# Recognition of a BRCT domain-containing protein by a minibinder

The surface covered in this case is a loop bearing neighboring leucine and phenylalanine side chains, flanked by strands and by other loops that carry arginines. It belongs to a BRCT domain-containing protein from Gloeophyllum trabeum, and its partner is an 85-residue minibinder.

Target sequence: MTRQIRLVVYHSCLFAAHWSFFVPSIRDANVGSRLHVTGDVRSGFQHAISRNYDLRQTARSHTTYLLADIDDQYVEDYPSVEDIPEAPVEPVCKLEEVVFSIPAPGPSLRRSSSGANVARVQQLNCQDWIKECVDVLVSQGIFPNSAVDALKNAPRN

Starting binder: QSLREVLESLGFSEETKYILDEAYIKAMKKGDTSSFVKELVEALKKEGAVELGKSKNVRVYLLGNIIVIIIYSKRNVDVRKANIN

The predicted pose of the binder on its target:
């Protein structure tokens, strides 16, 4: 038996789109866990989870894309039905253990007053974190190789 | 540089980006940039920007090492940046 793992793309007219994983629950495909990083390139990002997040209730313009159908051994629904927008980052399944083992991007916007922490830092954001997560999940045999192509086709704005 | 390129380089939080997107869409629908410029100024101040200058159609801010120049009229807004090294 398989479970869907989806990408949510929050559209933006002025900025890069925000990306998150969305894991539809068995009880309701529109409600599930949202797994992402939040923050900004200046101060860095942090891991974030929403539990029982309802895609129908967000005012943000978005589109979802299927990334993978994966074996249900890797996925657990959150044990309660409570909507928890900012849940503790405490993995409840293998999928969550893997993605949150991957560090959220640190600060990457250069500051002129510092000599350099690093001479030049590549700017990394939520999309880069999700790309790394998918690569790791594929390397571990949890995601099919097709998830990489699905991610390449996702809108970046 | 385009508006998108300049704004992206300023490093706003996800919440601020959402507010600016909504204000921009509203401003374009109304044909009046004043609400977007107001939200952009508030976003810059939240990030610690200091006002360097203001005139009828121009506002200038210092954000870290970046000079941010907002040039606007009723129907048009342009944002430019320059680095201070």
């Amino acid at each position: 038996m398989t479970r869907q793992i989806r990408l949510v793309v929050y559209h933006s007219c002025l900025f890069a789109a925000h990306w998150s994983f969305f894991v539809p629950s068995i009880r309701d495909a529109n409600v599930g866990s949202r797994l992402h990083v939040t923050g900004d390139v200046r101060s860095g990002f942090q891991h974030a989870i929403s539990r029982n997040y309802d895609l129908r209730q967000t005012a943000r313009s978005h589109t979802t894309y299927l990334l993978a159908d994966i074996d249900d051994q890797y996925v657990e629904d959150y044990p309660s039905v409570e909507d928890i927008p900012e849940a503790p980052v405490e993995p409840v399944c293998k999928l969550e253990e893997v993605v949150f083992s991957i560090p959220a991007p640190g600060p990457s916007l250069r500051r002129s007053s510092s000599g350099a922490n690093v001479a030049r830092v590549q700017q990394l954001n939520c999309q880069d974190w999700i790309k790394e997560c998918v690569d790791v999940l594929v390397s571990q045999g949890i995601f099919p190789n097709s998830a990489v192509d699905a991610l390449k086709n996702a809108p970046r704005n | 540089q385009s508006l998108r390129e300049v704004l992206e380089s300023l490093g706003f939080s996800e919440e601020t980006k959402y507010i600016l997107d909504e204000a921009y869409i509203k401003a374009m629908k109304k044909g009046d940039t004043s609400s977007f410029v107001k939200e952009l100024v508030e976003a810059l101040k939240k990030e610690g920007a200091v006002e360097l200058g203001k005139s009828k159609n121009v506002r200038v801010y210092l954000l870290g090492n970046i000079i941010v120049i907002i040039i606007y009229s009723k129907r048009n807004v342009d944002v430019r940046k320059a680095n201070i090294n």

All structures and effects described here come from computation, not from experiment. Each mutant is made from the best design so far, called the baseline, and compared with it. The starting binder is the first baseline.

## The Phe15 contact and the rim of the site

The first mutant has methionine in place of Glu8, in the binder's first helix, and isoleucine in place of Lys17, in its second. Both original residues lie against the target's Phe15, and Glu8 also hydrogen-bonds to the backbone of target Ala16. The predicted effect is reduced engagement, so the baseline stands.

Both new side chains still meet Phe15, but Met8 only rests against Ala16, without the hydrogen bond. New contacts from binder Glu14 to target His18 and binder Leu63 to target Arg111 do not compensate. The lost bond may matter, although the two mutations cannot be judged separately.

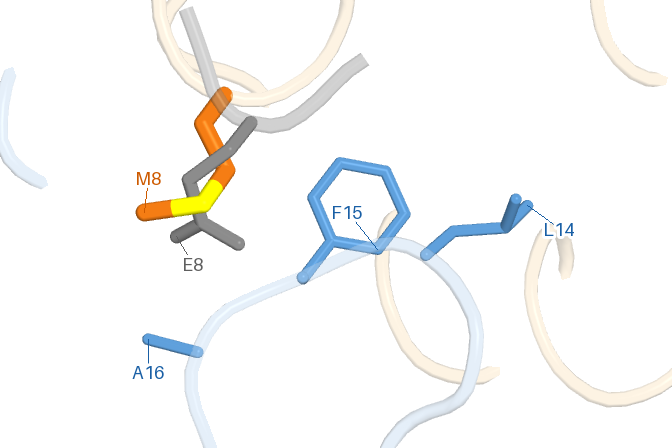
Methionine in place of Glu8 near target Leu14, Phe15 and Ala16, with the old side chain gray, the new one orange and target residues blue. Only one of the repeated predictions is pictured each time, with dashes for its possible hydrogen bonds; a bond that most other predictions lack is treated as absent in the text.

Next comes tyrosine in place of Leu63, a residue of the binder's second strand that only grazes the target's Arg42. Predicted binding stays about level, and the mutation is not kept. Tyrosine makes the same glancing contact, which suggests that this position lies too far out for a ring to add much.

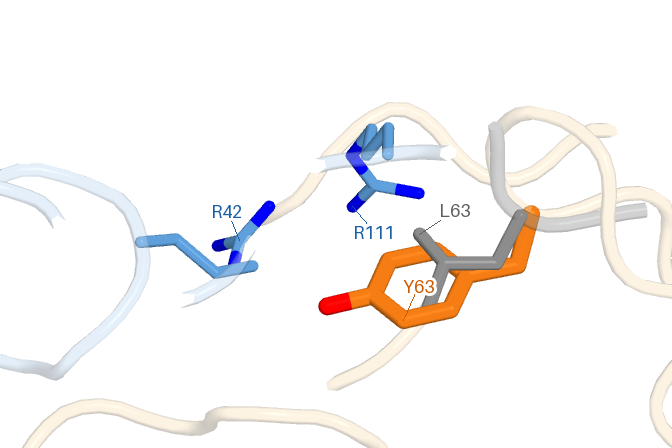
Tyrosine in place of Leu63, with target Arg42 and Arg111.

Another mutant pairs serine in place of Lys17 with aspartate in place of Asn65. The lysine lies on the target's Phe15, while the asparagine, in a binder loop, brushes target Ser112. For this variant the modelled interface binds worse, and both mutations are discarded.

Ser17 still reaches Phe15, Asp65 brushes target Ser113, and binder Glu14 gains a hydrogen bond to target His18. Serine offers an aromatic ring less surface than lysine does, but the added negative charge at position 65 could also be responsible.

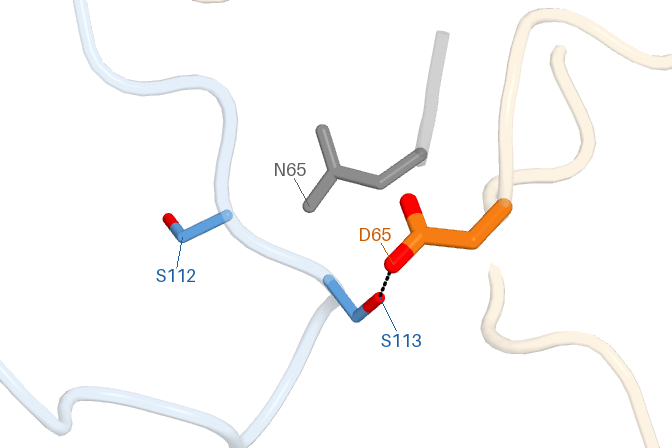
Aspartate in place of Asn65, with target Ser112 and Ser113.

## The face of the second helix

Tyrosine in place of Asp21 alters a residue that sits against the target's Ser12 and Cys13, hydrogen-bonding to Ser12 and to the backbone of Cys13 and Leu14. Predicted affinity is greatly diminished, and the aspartate stays. The mutant has no reliable modelled position on the target. A compact carboxylate is well suited to accepting hydrogen bonds from a loop backbone, and a bulky ring probably cannot fit the same space or make the same bonds.

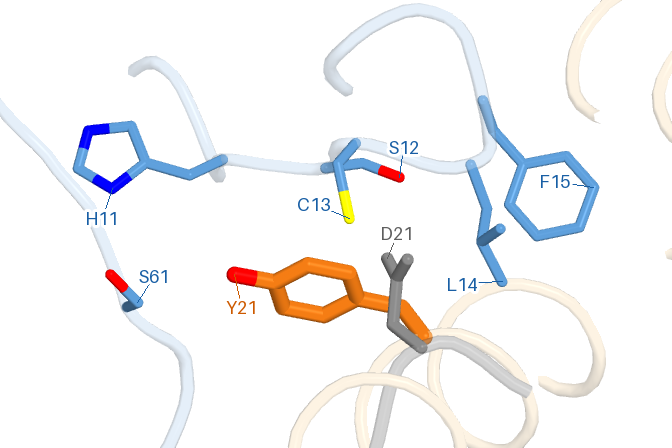
Tyrosine in place of Asp21, with target His11, Ser12, Cys13, Leu14, Phe15 and Ser61.

The following mutant carries tryptophan in place of Glu14 and arginine in place of Glu47. Glu14 rests on the target's His18, and Glu47, in the binder's third helix, has marginal contact with target Arg42. This design is predicted to bind more tightly and becomes the baseline, with both mutations.

Trp14 spreads across the target's Tyr10, His18, His36, Thr38 and Arg60. Aromatic rings and arginine side chains are good partners for a flat indole, so this broader contact is a plausible source of the gain. Arg47 lies against target Arg42 despite their like charges, and binder Arg4 loses its hydrogen bond to the backbone of target Ser12. This mutant alone cannot divide the credit.

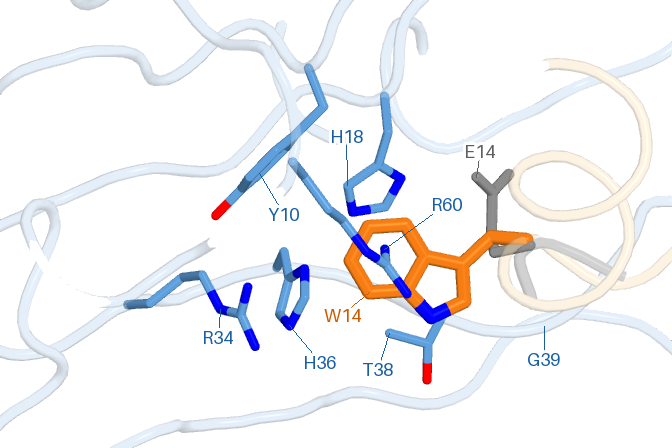
Tryptophan in place of Glu14, with target Tyr10, His18, Arg34, His36, Thr38, Gly39 and Arg60.

Phenylalanine in place of Tyr18 removes the hydroxyl from a binder ring that lies against the target's Arg60. Relative to the baseline, the mutant is expected to bind better, and it is carried forward. Phe18 keeps the Arg60 contact, and binder Arg4 regains its bond to the target's Ser12 backbone. The ring thus appears sufficient here, and the hydroxyl may have been costly to shield from water.

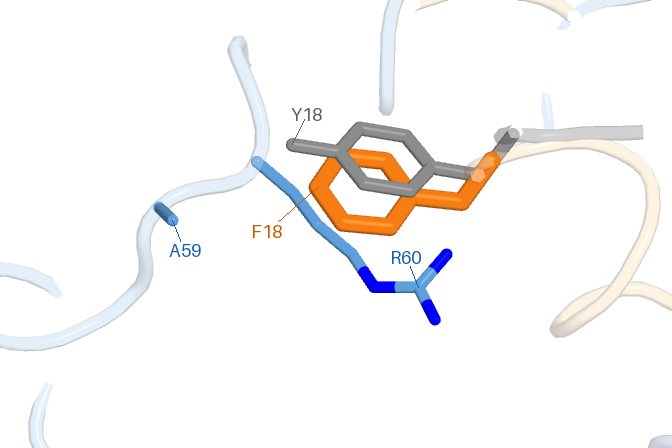
Phenylalanine in place of Tyr18, with target Ala59 and Arg60.

Tryptophan in place of Leu20 enlarges one of the binder side chains surrounding the target's Phe15. The computed effect on engagement is a large reduction, so leucine is retained. No dependable bound arrangement emerges. The likely reason is crowding, since binder Leu7, Glu8, Phe12 and Lys17 also press on Phe15 and may leave no room for an indole.

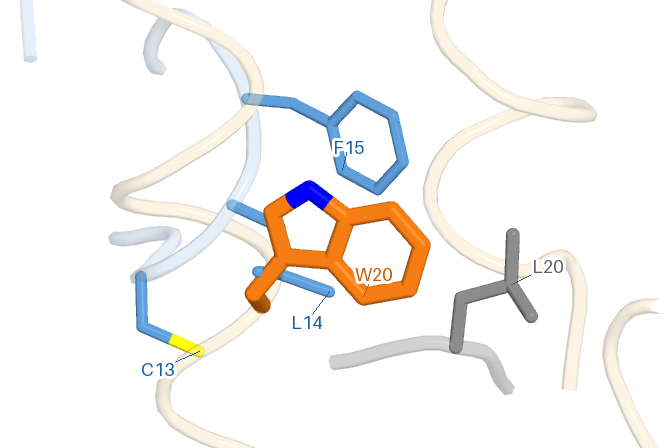
Tryptophan in place of Leu20, overlaid on the earlier design's pose, with target Cys13, Leu14 and Phe15.

## The third helix and the start of the second

Valine in place of Ala43 changes a position in the binder's third helix that has no lasting contact with the target. Predicted binding rises, and this mutant becomes the baseline.

Valine makes no lasting contact either. Binder Arg4 again loses its bond to the target's Ser12 backbone, and Trp14 no longer rests on target Thr38. These contacts do not explain the gain, though better packing within the binder is one possibility.

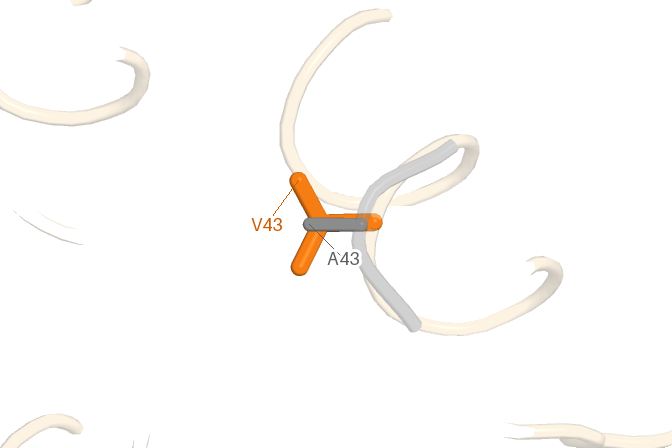
Valine in place of Ala43, with no target residue near enough to be drawn.

Histidine in place of Ser13 affects the binder loop just before the second helix, where the serine skims the target's Gly39 and Asp40. The interface of this variant is predicted to bind far worse, and the mutation is dropped. The complex cannot be modelled with confidence. Histidine may be too large for the gap, or the serine may be needed to cap the helix, as serines in such positions often do.

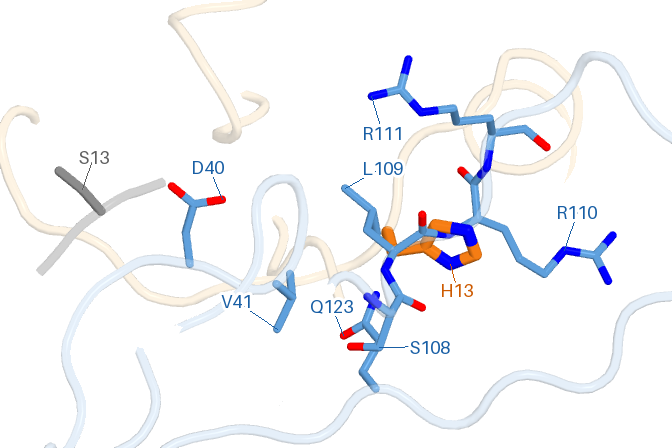
Histidine in place of Ser13, overlaid on the earlier design's pose, with nearby target residues including Asp40, Val41, Leu109 and Gln123.

A further mutant combines leucine in place of Lys17, which lies on the target's Phe15, with threonine in place of Asn83, a residue of the binder's fourth strand with no persistent target contact. Computed affinity falls far below the baseline, and neither mutation is kept.

Leu17 still meets Phe15, binder Asp21 now touches it too, and Thr83 stays out of the interface. However, binder Arg4 loses its hydrogen bonds to target Asn157 and to the backbone of Cys13 and Phe15, which may account for the decline. Isoleucine, serine and leucine at position 17 all accompany weaker predicted binding. Lysine may therefore offer something beyond contact with the ring, but each replacement comes with a second mutation.

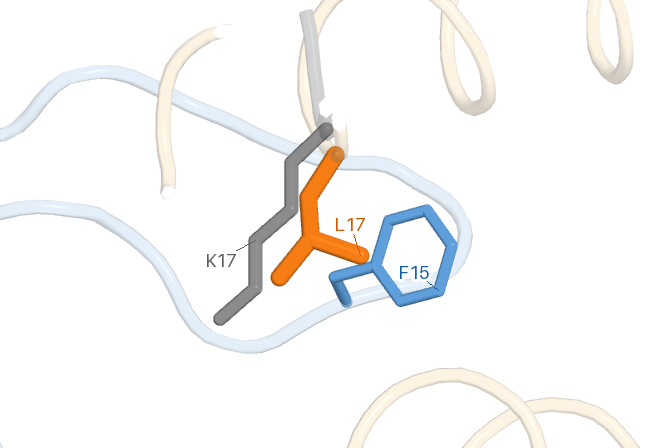
Leucine in place of Lys17, with target Phe15.

## The first helix and its junction with the second

Glutamate in place of Gly11 adds a charged side chain to the binder's connecting loop, where glycine passes lightly over the target's Asp40, Val41 and Arg42. The mutant is predicted to bind much more loosely and is set aside.

Glu11 settles against Val41 and Arg42 and hydrogen-bonds to target Gln123. Meanwhile, binder Trp14 leaves target Tyr10 and Arg34, gaining contact with Thr38 and a backbone hydrogen bond to Gly39. A side chain at position 11 seems to disturb the turn and the seating of the tryptophan, at a cost that new contacts do not repay.

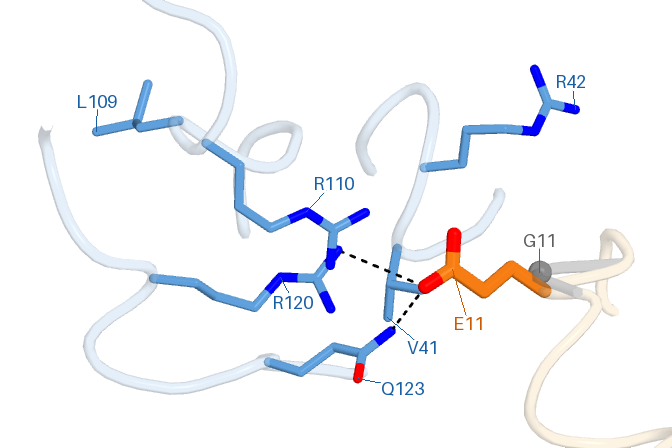
Glutamate in place of Gly11, with target residues including Val41, Arg42, Arg120 and Gln123.

Lysine in place of Leu3 changes a residue early in the binder's first helix that leans on the target's Leu14. The mutant is expected to bind about as well as the baseline, which remains unchanged. Lysine only just reaches Leu14, so this contact appears dispensable, perhaps because binder Arg4, Leu7, Tyr24 and Phe36 also cover that leucine.

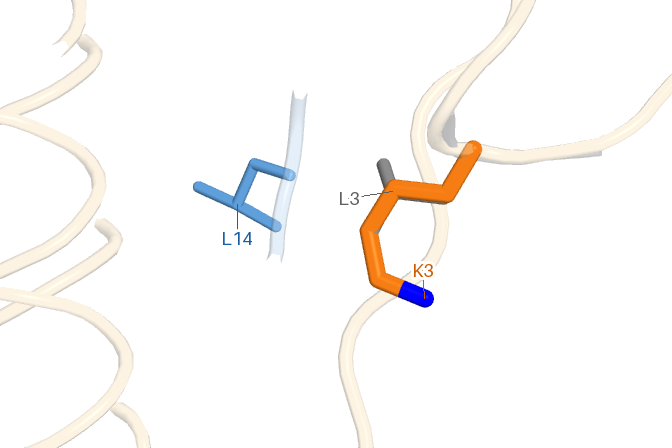
Lysine in place of Leu3, with target Leu14.

Glycine in place of Leu10 removes a side chain at the end of the binder's first helix, one that has only slight contact with the target's Arg42 in the baseline. Modelled engagement is reduced, and the leucine stays. Gly10 has no consistent target contact, while binder Trp14 regains target Thr38. So little direct contact is lost that the cause may be internal, since glycine destabilizes helices and leaves a gap where leucine could pack.

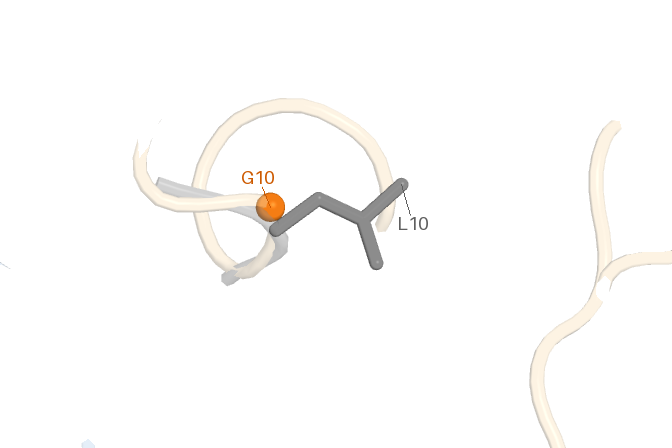
Glycine in place of Leu10, with no target residue close enough to show.

Alanine in place of Gly11 adds a methyl group where the binder loop skirts the target's Asp40, Val41 and Arg42. Predicted binding drops, and the mutation is not adopted.

Ala11 grazes the same residues and target Leu109. Binder Trp14 picks up target Thr38, while binder Arg47 comes away from Arg42. With both alanine and glutamate disfavored, the turn may need a backbone conformation that glycine adopts most easily.

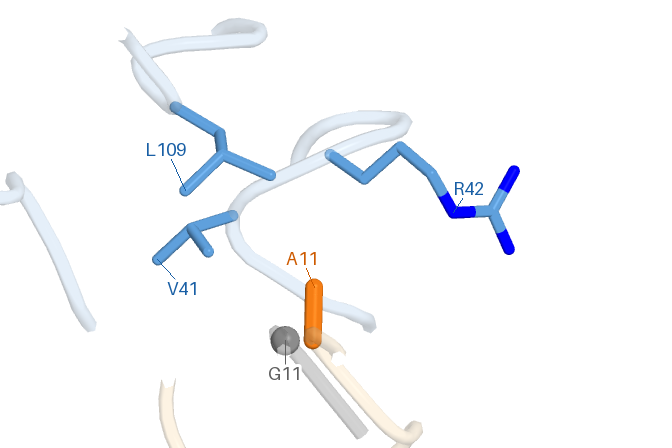
Alanine in place of Gly11, with target Val41, Arg42 and Leu109.

Glutamate in place of Trp14 restores the binder's starting residue, removing a ring that now covers the target's Tyr10, His18, Arg34, His36 and Arg60. The predicted affinity of this mutant is far lower, so tryptophan is retained.

Glu14 touches His18 and forms a salt bridge with Arg60, but leaves the rest of the patch. Because Arg47 is still present, this comparison isolates the value of the tryptophan. Broad aromatic contact appears to be worth much more here than a charge pair.

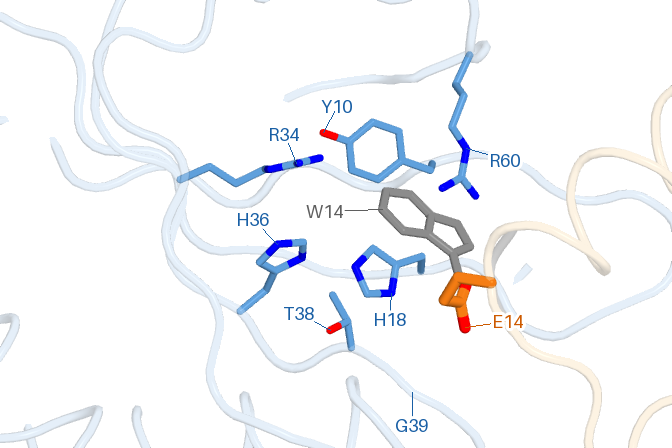
Glutamate in place of Trp14, with target Tyr10, His18, Arg34, His36, Thr38, Gly39 and Arg60.

## The assembled interface

The best design overall has tryptophan in place of Glu14, phenylalanine in place of Tyr18, valine in place of Ala43 and arginine in place of Glu47. Its interface is modelled with confidence, and it is predicted to bind far better than the starting binder.

Final binder: QSLREVLESLGFSWETKFILDEAYIKAMKKGDTSSFVKELVEVLKKRGAVELGKSKNVRVYLLGNIIVIIIYSKRNVDVRKANIN

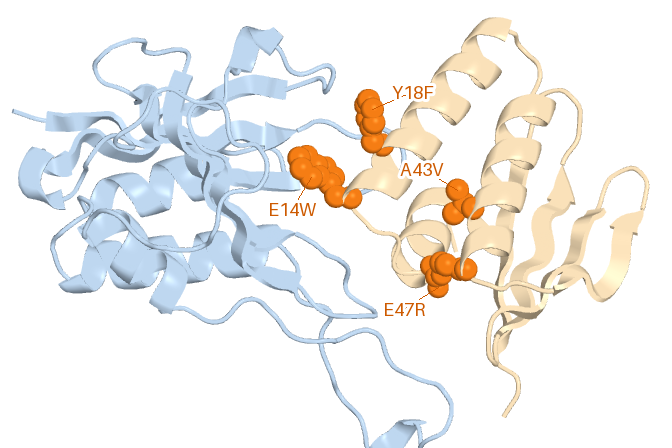
The whole final complex, with the target pale blue, the binder pale orange and the side chains that differ from the start shown as orange spheres.

The predictions favor a binder that surrounds the target's Leu14 and Phe15 with nonpolar surface, here supplied by Leu7, Phe12, Leu20, Tyr24, Phe36 and the stem of Lys17. Binder Arg4, Glu8 and Asp21 anchor the same target loop through hydrogen bonds to its backbone. Next to the loop, the models favor tryptophan at binder position 14, across the target's aromatic and arginine patch, and phenylalanine at position 18, against target Arg60.

Behind these contacts, the predictions prefer Leu10, Gly11, Ser13 and Val43 in the binder, possibly for the shape they give it. Positions 3 and 63 tolerate the replacements tried, and the separate worth of Arg47 is unknown. The changes they disfavor are bulky rings at binder positions 13, 20 and 21, a side chain at position 11, glycine at position 10, and trading the tryptophan's broad contact for a salt bridge. With less certainty, they also argue against replacing Lys17.